# Reading a Minibinder Interface with DprA, Side Chain by Side Chain

A phenylalanine juts from a helix of the target, DprA-like DNA processing chain A from Pseudonocardiaceae, offering its ring to a partner. Around it lie a second helix and loops bearing aromatic residues, prolines and charged side chains.

Target sequence: MLITGSREWTDTTVIRDALASVWHPKTILMSGKNRRGADAMCEGCWKQWGGRVDCYPAQWYVDGEYRPSAGFRRNEEMVQSAVNLGAERCLAFIVDGSPGATHAAELARAKGIWTTFYRATSQREPALSSQPRVPGGLSLAVPY

Starting minibinder, 72 residues: MNMDEFEALLTPEEREAAERAAAANPLIALMPSFLMEDYRRNVEKLEALGGTPEEFMQKAKREFLEYVEENQ

Modelled complex:
Amino acid sequence: MLITGSREWTDTTVIRDALASVWHPKTILMSGKNRRGADAMCEGCWKQWGGRVDCYPAQWYVDGEYRPSAGFRRNEEMVQSAVNLGAERCLAFIVDGSPGATHAAELARAKGIWTTFYRATSQREPALSSQPRVPGGLSLAVPY
Amino acid sequence: MNMDEFEALLTPEEREAAERAAAANPLIALMPSFLMEDYRRNVEKLEALGGTPEEFMQKAKREFLEYVEENQ
């Protein structure tokens, strides 16, 4: 199964409950290996339960040269690997519509992977709101 | 660095090519936003290595246009 998410994600309970809903000891978790946020939380939780994690790190530097598109291209490779391995689920943990997590999640959904979106805002929120299941993602002028 | 500055770097022909590619695959349009967010997260490191905002923007434009061409 695939996870993607924002570096700004903070709610560990949402992460744990989502992973529990798809947990199986032989299921491999696929992650982009960000040091912070949803990737780190998902990897830590899955490993704590004894699960295997396969990481897809971006190649941000090639021969010392910075590659600003590396994360976007890593998402394409990661999602294609998920398709090739028959991944049945994608869980996306998105803060404020972050473009990296949105790209990976929408690509997984477009390739036919059952994708669930968990959304949060970085602004103060007095009550936890229900997340819409699928926003469609067709607007290219998404607010940032 | 922001999206308006990135869009200003595109010629009319480059913008049309990007719009055609995005009509066929809307996810292509997420790359400029991704590139600008990536710059914001790494600006201190990039500047410490001697990079400038202008150099980043030109590199970002080149990589975006290569991606657009790959998806034609």
């Amino acid at each position: 199964m695939l996870i993607t998410g924002s570096r700004e994600w903070t709610d560990t309970t949402v992460i744990r409950d989502a992973l529990a809903s798809v947990w199986h000891p032989k299921t491999i978790l696929m992650s982009g290996k960000n040091r912070r946020g949803a990737d780190a939380m998902c990897e830590g939780c899955w490993k704590q339960w004894g699960g295997r994690v396969d990481c897809y790190p971006a190649q941000w530097y090639v021969d010392g040269e910075y590659r600003p598109s590396a994360g976007f291209r890593r998402n394409e490779e990661m999602v294609q690997s998920a398709v090739n391995l028959g991944a049945e689920r994608c869980l996306a943990f998105i803060v404020d519509g972050s473009p990296g997590a949105t790209h990976a999640a929408e690509l997984a959904r477009a390739k036919g992977i059952w994708t669930t979106f968990y959304r949060a805002t970085s602004q103060r929120e007095p009550a936890l709101s229900s997340q819409p299941r699928v926003p469609g993602g067709l607007s290219l002028a998404v607010p940032y | 660095m922001n999206m308006d500055e990135f869009e200003a770097l595109l010629t009319p022909e480059e913008r049309e090519a990007a719009e055609r590619a995005a009509a066929a695959n809307p996810l292509i349009a997420l790359m400029p936003s991704f590139l600008m967010e990536d710059y914001r997260r790494n600006v201190e490191k990039l500047e410490a290595l001697g990079g400038t905002p202008e150099e980043f923007m030109q590199k970002a434009k080149r990589e975006f246009l290569e991606y657009v061409e790959e998806n034609q």

That phenylalanine is target F72, and the starting binder met it and its surroundings with helices 3 and 4. None of these binders was made or assayed; all structures and outcomes are computed. Each step altered the incumbent, the best design up to that point.

## Step 1: F34P and K59F

Binder F34, in helix 3, rested against target W60, G71, F72 and G100. Binder K59, in helix 4, formed a salt bridge with target E65 and touched P68. In predicted binding, the F34P and K59F variant was severely impaired, and it was dropped.

It could not be placed reliably on the target. Proline may have distorted the helix, and phenylalanine cannot form a salt bridge, but this step alone could not apportion the blame.

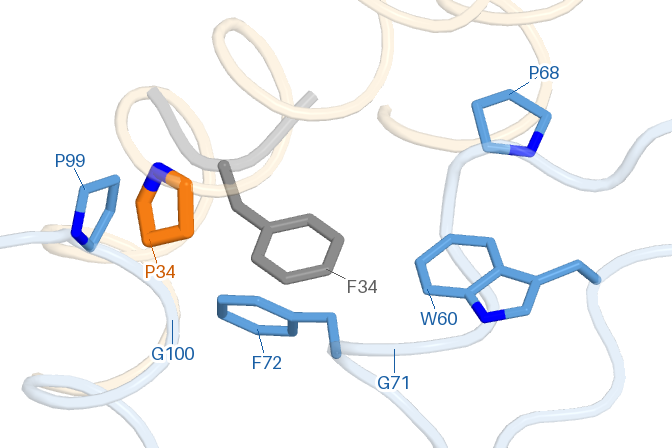
F34P laid onto the earlier design's pose near target W60, F72 and G100, with the old side chain gray, the new one orange and target residues blue. Only one of the repeated predictions is pictured each time, with dashes for its possible hydrogen bonds; the text counts only contacts that most of the models share.

## Step 2: E63Y

Binder E63, in helix 4, lay against target P68 and S69, hydrogen bonding to the serine's backbone and side chain. As a variant of the incumbent, E63Y was predicted to be a far weaker binder and was discarded.

No dependable bound structure emerged. A compact carboxylate can accept hydrogen bonds from a backbone amide and a hydroxyl together, an arrangement that tyrosine probably could not reproduce.

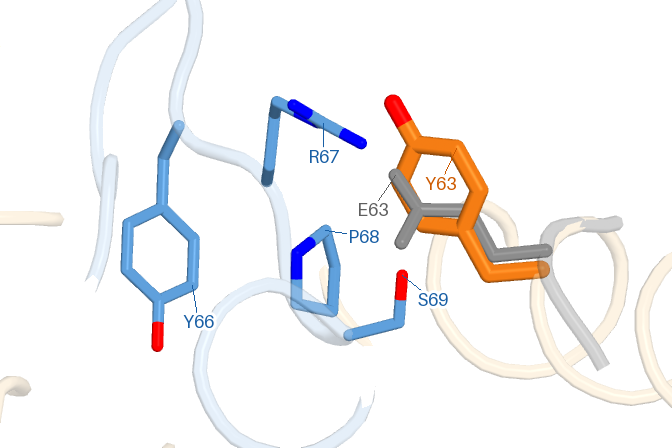
E63Y beside target Y66, R67, P68 and S69.

## Step 3: Y67F

Binder Y67, in helix 4, contacted target F72 and E76 and hydrogen bonded to the latter. Engineered into the incumbent, Y67F loosened modelled binding and was not kept.

The variant's position on the target was uncertain. Because phenylalanine keeps the ring and lacks only the hydroxyl, the bond to target E76 was the likely loss.

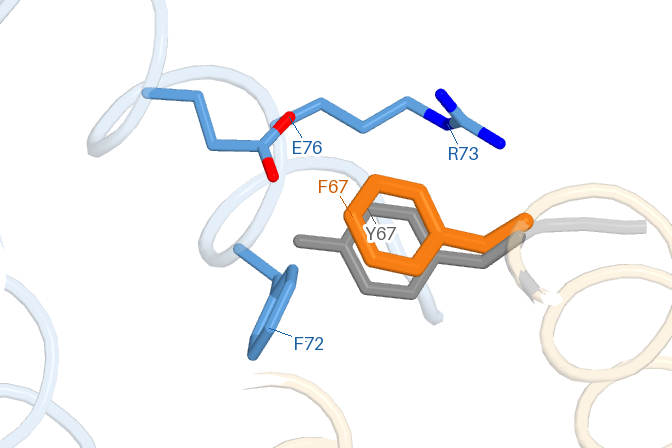
Y67F with target F72, R73 and E76.

## Step 4: F34P

This time F34P came alone, removing the ring that met target W60, G71, F72 and G100. The substitution seemed to hurt predicted binding badly, and the incumbent stood.

No trustworthy contacts could be read, but proline was evidently damaging without K59F. It lacks the amide hydrogen that a helix needs, so it may have bent helix 3 in the middle of the interface.

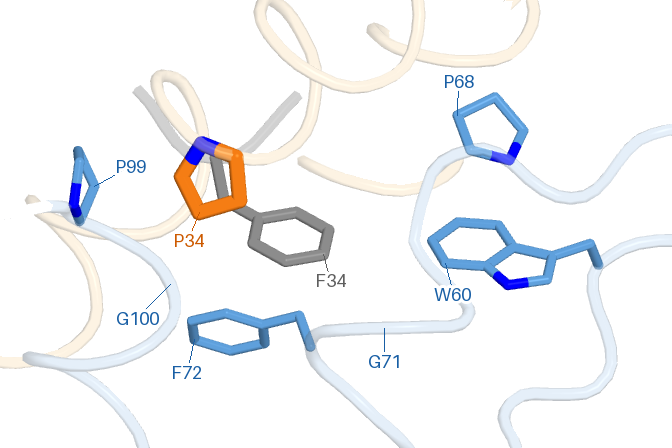
F34P among target W60, G71, F72 and G100.

## Step 5: K45F

Binder K45, in helix 3, only grazed target Y61. The K45F substitution was roughly neutral for predicted affinity and was not adopted.

Phenylalanine brushed the same tyrosine just as lightly. An aromatic ring generally pays off when it buries surface, and this one probably buried little.

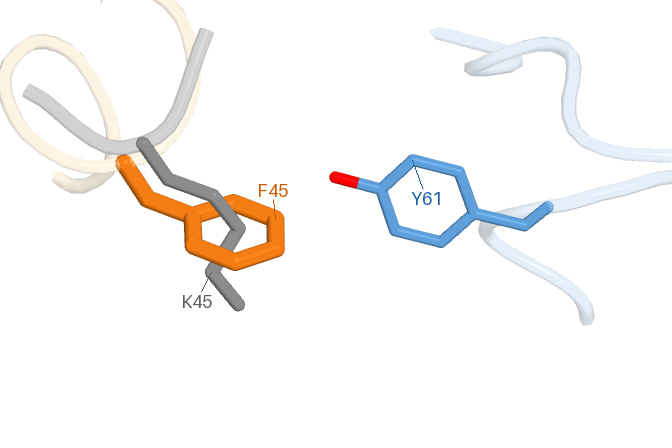
K45F near target Y61.

## Step 6: E63K

E63K reversed the charge of the helix 4 glutamate that touched target P68 and hydrogen bonded to S69. Computed binding was greatly impaired, so glutamate stayed.

The complex had no well-defined arrangement. Lysine's amino group donates hydrogen bonds but cannot accept them, so it presumably failed target S69 as tyrosine had. Repulsion from target R67 may have added to the cost.

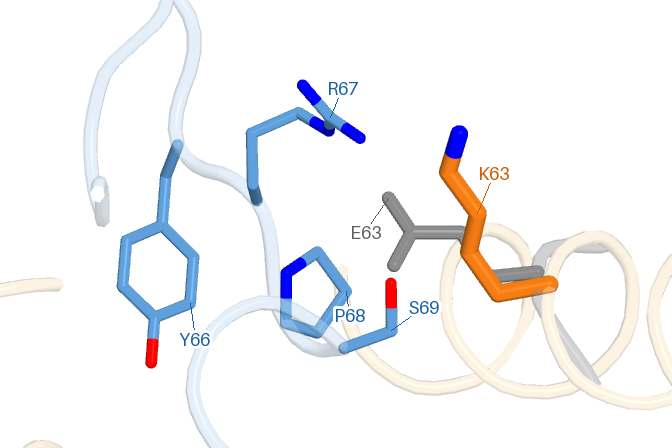
E63K beside target R67, P68 and S69.

## Step 7: L27E

Binder L27, in helix 3, leaned on E106 and L107 of a target helix. The L27E variant was expected to be a weaker binder than the incumbent and was set aside.

Its contacts could not be assigned with confidence. Glutamate plausibly gave up nonpolar packing against target L107 while bringing a like charge toward E106.

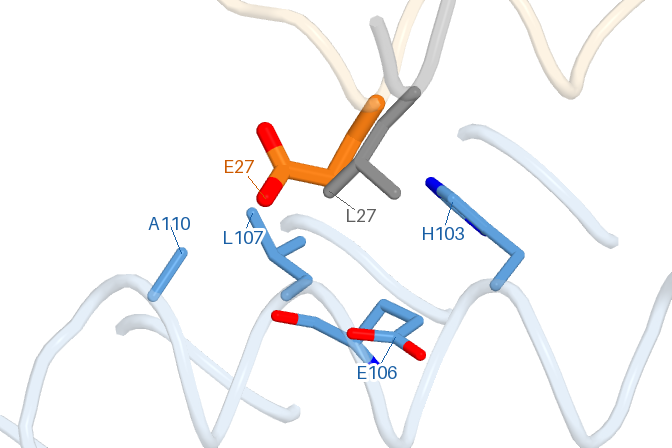
L27E near target H103, E106 and L107.

## Step 8: V43K and L46F

In binder helix 3, V43 had no lasting contact with the target, while L46 touched target Y66. Built into the incumbent, V43K and L46F roughly preserved predicted binding, and neither was carried forward.

Binder K43 found no regular partner, and F46 still met target Y66. Elsewhere, binder K59 gained packing against target E65, but binder F34 left target W60 and binder D38 lost its hydrogen bond to target Y66. The larger ring apparently did much the same job as leucine.

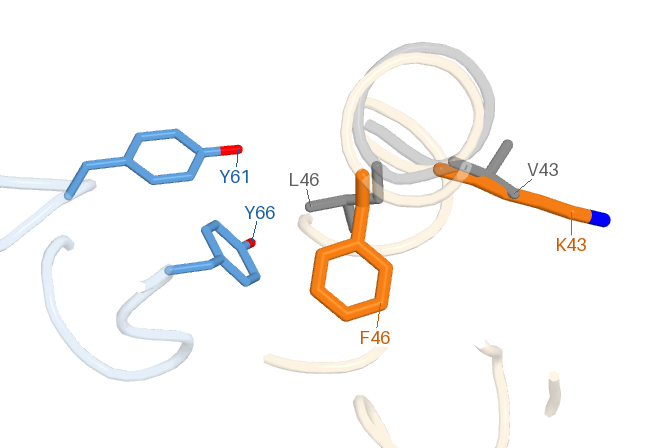
L46F and V43K with target Y61 and Y66.

## Step 9: K59F

K59F, now alone, replaced the helix 4 lysine that paired with target E65 and lay against P68. It appeared to hurt modelled binding, and lysine was retained.

No reliable placement was obtained. Lysine offers both a nonpolar stem for the proline and a charge for the glutamate, and losing that combination is a reasonable explanation. Both substitutions from step 1 were thus unfavorable separately, F34P more so.

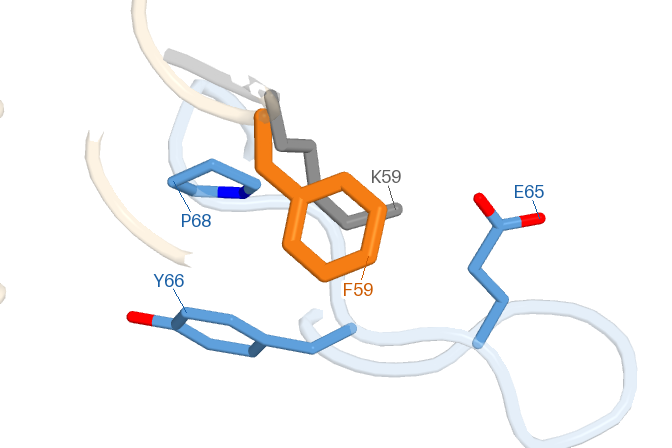
K59F beside target E65, Y66 and P68.

## Step 10: L49I

Binder L49, in helix 3, made only glancing contact with target Y61. The L49I substitution had little effect on computed affinity, leaving the incumbent in place.

Isoleucine made no consistent target contact. Binder E63 gained a salt bridge to target R67, while binder D38 and F56 lost packing against target W60 and Y66, respectively. Reshaping so peripheral a nonpolar residue probably put little at stake.

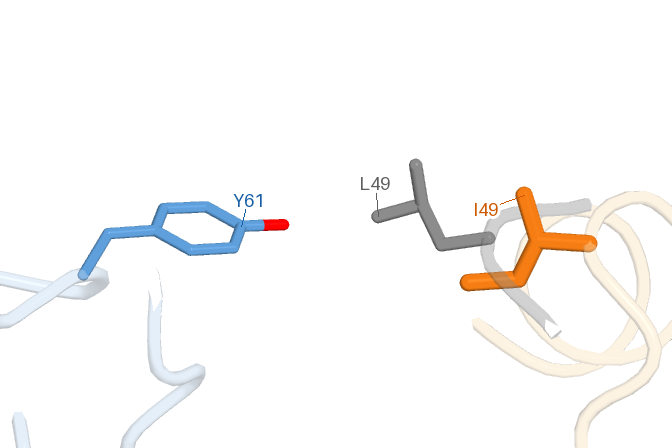
L49I near target Y61.

## Step 11: E70L

Binder E70, in helix 4, formed a salt bridge with target R73. Predicted binding of the E70L variant was essentially unchanged, and it was not taken up.

Leucine did not engage the target. Binder F34 traded target W60 for H103, binder E37 bonded to the backbone of target G100, and binder L49 settled against target Y61, while binder D38 lost its bond to target Y66. Either the salt bridge was worth little, as exposed ones often are, or these shifts compensated.

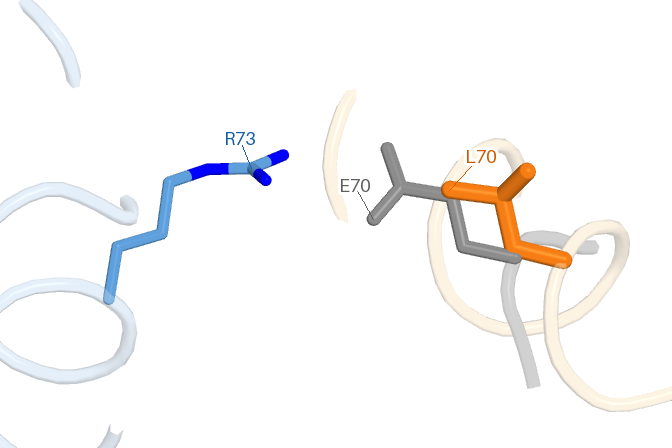
E70L with target R73.

## Step 12: M31F and R41E

In binder helix 3, M31 touched target S69 and F72. Binder R41 paired with target E8 but also pressed against the like-charged R7. With M31F and R41E, the design was predicted to be about as effective a binder as the incumbent, which remained.

Binder F31 kept methionine's partners, and E41 touched target R7 while forming a salt bridge with target R36. Binder E37 gained a salt bridge to target R7 and a bond to the G100 backbone. Binder F34 again exchanged target W60 for H103, and binder D38 lost its bond to target Y66. Gains and losses may have cancelled.

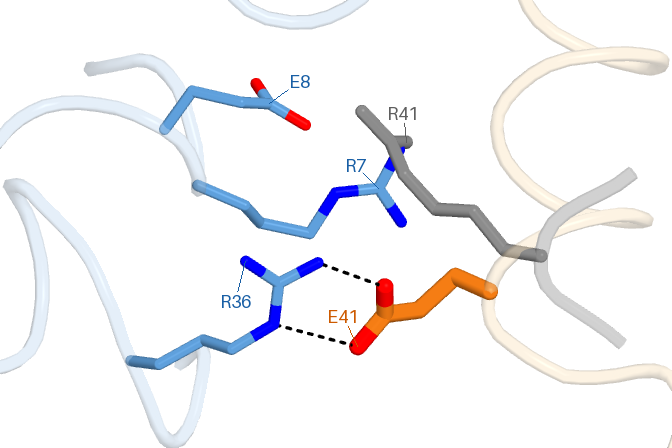
R41E among target R7, E8 and R36.

## Step 13: L49R

L49R put a long, charged side chain where the binder's leucine had skimmed target Y61. Introduced into the incumbent, it tightened predicted binding, and this variant became the new incumbent.

Arginine also only skimmed that tyrosine. Binder E63 gained a salt bridge to target R67, and binder F34 lost contact with target W60. The same bridge had appeared with L49I without benefit, so the contacts do not explain the gain.

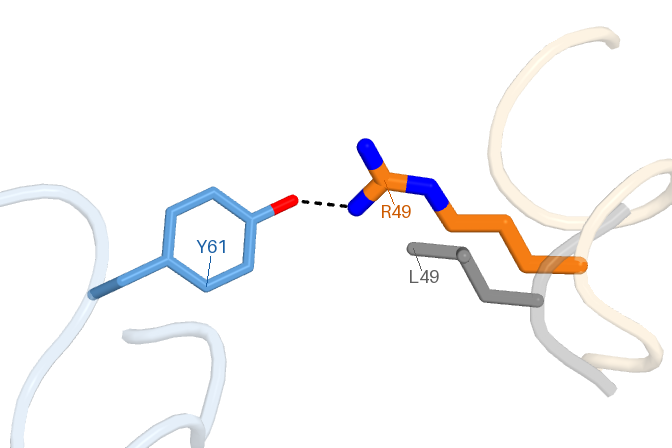
L49R near target Y61.

## Step 14: E63W

Binder E63 now lay along target R67, P68 and S69, with a salt bridge to the arginine and a hydrogen bond to the serine. E63W seemed to harm computed binding severely and was rejected.

The binding geometry was left unresolved. Tyrosine, lysine and tryptophan had all fared poorly here, suggesting that this stretch of the target needs what they all lack, a carboxylate.

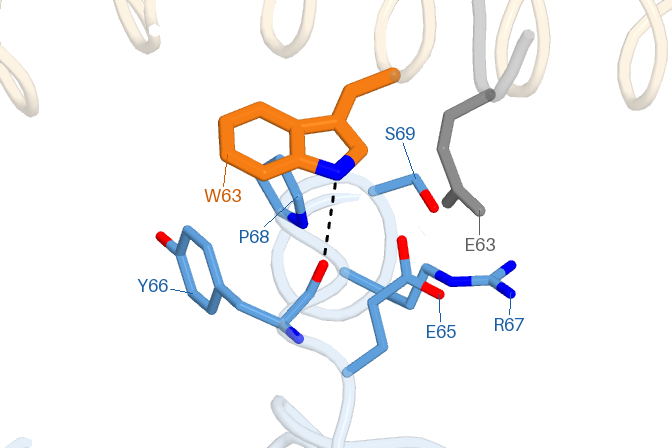
E63W beside target R67, P68 and S69.

## Step 15: F34Q

In the incumbent's helix 3, F34 contacted target S69, G71, F72 and G100. The F34Q substitution greatly enhanced predicted affinity and was carried forward with L49R.

Glutamine kept contact with target F72 and G100. Binder E37 gained a hydrogen bond to the backbone of target G100, and binder A60 reached target P68. Binder L30 and M31 drew away from target F72 and S69, respectively, and binder D38 lost its bond to target Y66.

A slimmer, polar side chain may suit a patch where glycines leave the target's backbone exposed. Glutamine is also comfortable in a helix, which suggests that proline's trouble lay in backbone geometry more than in the missing ring.

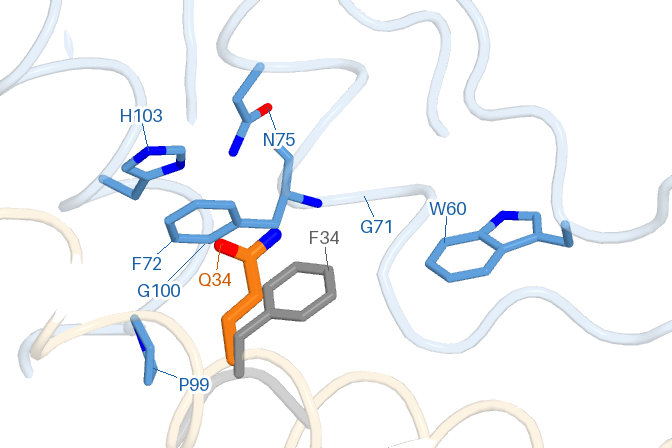
F34Q among target G71, F72, G100 and H103.

## Step 16: L30H and E70F

Binder L30, in helix 3, sat against target T102 and H103, while binder E70, in helix 4, paired with target R73. In modelled binding, the L30H and E70F variant was sharply impaired, and both substitutions were dropped.

Histidine retained only target H103, and phenylalanine had no stable partner. Binder R41 lost its salt bridge to target E8. New hydrogen bonds, from binder Q34 to target H103 and the G71 backbone and from binder K59 to the target Y66 backbone, did not compensate. Since E70L had been tolerated earlier, poorer packing at position 30 is a plausible cause, though neither substitution was isolated.

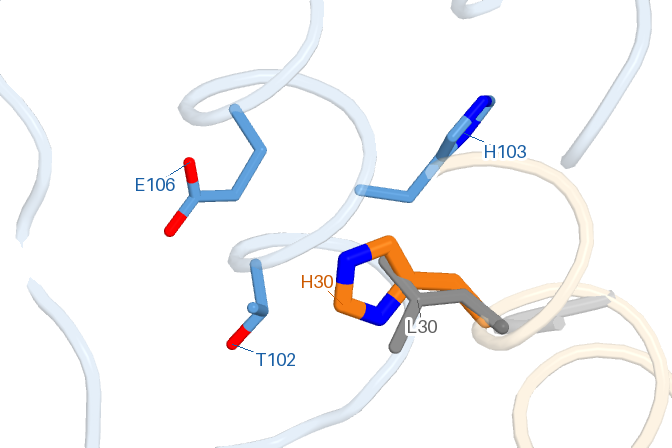
L30H with target T102, H103 and E106.

## Step 17: A29S and R41F

In binder helix 3, A29 by now had no persistent target contact, and R41 still lay against target R7 while pairing with E8. The variant carrying A29S and R41F was predicted to be a stronger binder and became the incumbent.

Serine likewise made no lasting contact, whereas binder F41 packed against target R7 and R36. Binder M31, N42 and K45 gained contacts with target S69, Y66 and Y61, respectively. An aromatic ring can lie against arginines without charge repulsion, which may have outweighed the lost salt bridge, although a contribution from A29S cannot be excluded.

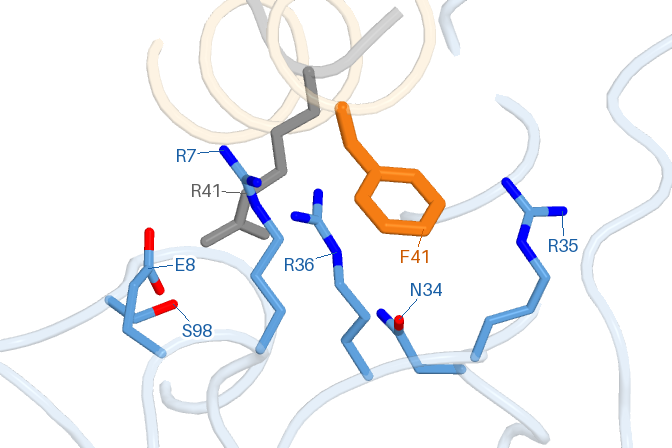
R41F among target R7, E8 and R36.

## Step 18: M31V

Binder M31, in helix 3, spanned target S69 and F72. Engineered into the incumbent, M31V loosened predicted binding and was not kept.

Valine reached only target F72, and binder L35 shifted from target S69 to F72. A short, branched side chain probably could not cover the surface that methionine, or phenylalanine in step 12, had covered.

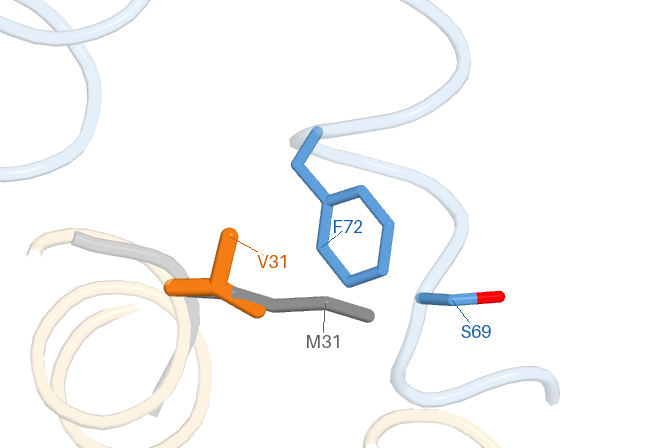
M31V beside target S69 and F72.

## The resulting design

The best design came from step 17 and carried A29S, F34Q, R41F and L49R. It was predicted to bind far better than the starting design. In its confidently modelled interface, binder R49 rested on target Y61 and hydrogen bonded to the backbone of target G64.

Final sequence: MNMDEFEALLTPEEREAAERAAAANPLISLMPSQLMEDYRFNVEKLEARGGTPEEFMQKAKREFLEYVEENQ

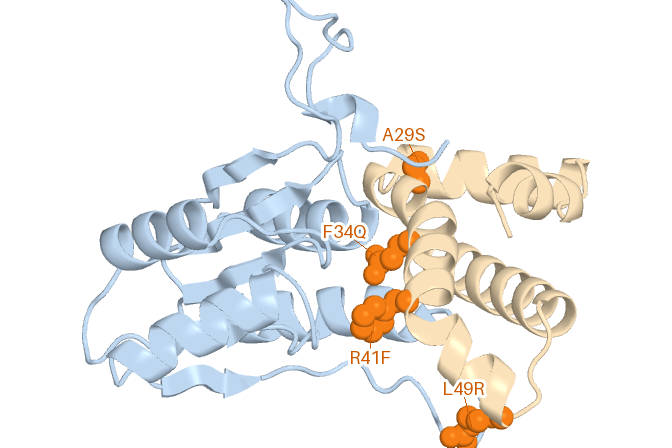
The whole final complex, with the target pale blue, the binder pale orange and the side chains that differ from the start as orange spheres.

## What this target wants from a binder

On binder helix 4, the predictions favor glutamate at 63 for target R67 and S69, tyrosine at 67 for target F72 and E76, and lysine over phenylalanine at 59, beside target P68.

On binder helix 3, they favor nonpolar side chains with enough reach: leucine at 27 against target L107, probably leucine at 30 against target T102 and H103, and methionine over valine at 31 against target S69 and F72. Glutamine is preferred at 34, between target F72 and G100. Arginine is favored at 49 for less clear reasons, as is phenylalanine at 41 against target R7 and R36, though it was seen only alongside A29S.

The predictions argue against proline at binder position 34, an acid at 27, and removing either the carboxylate at 63 or the hydroxyl at 67. They also disfavor L30H combined with E70F, and show no evident reward for added aromatic bulk at 45 or 46.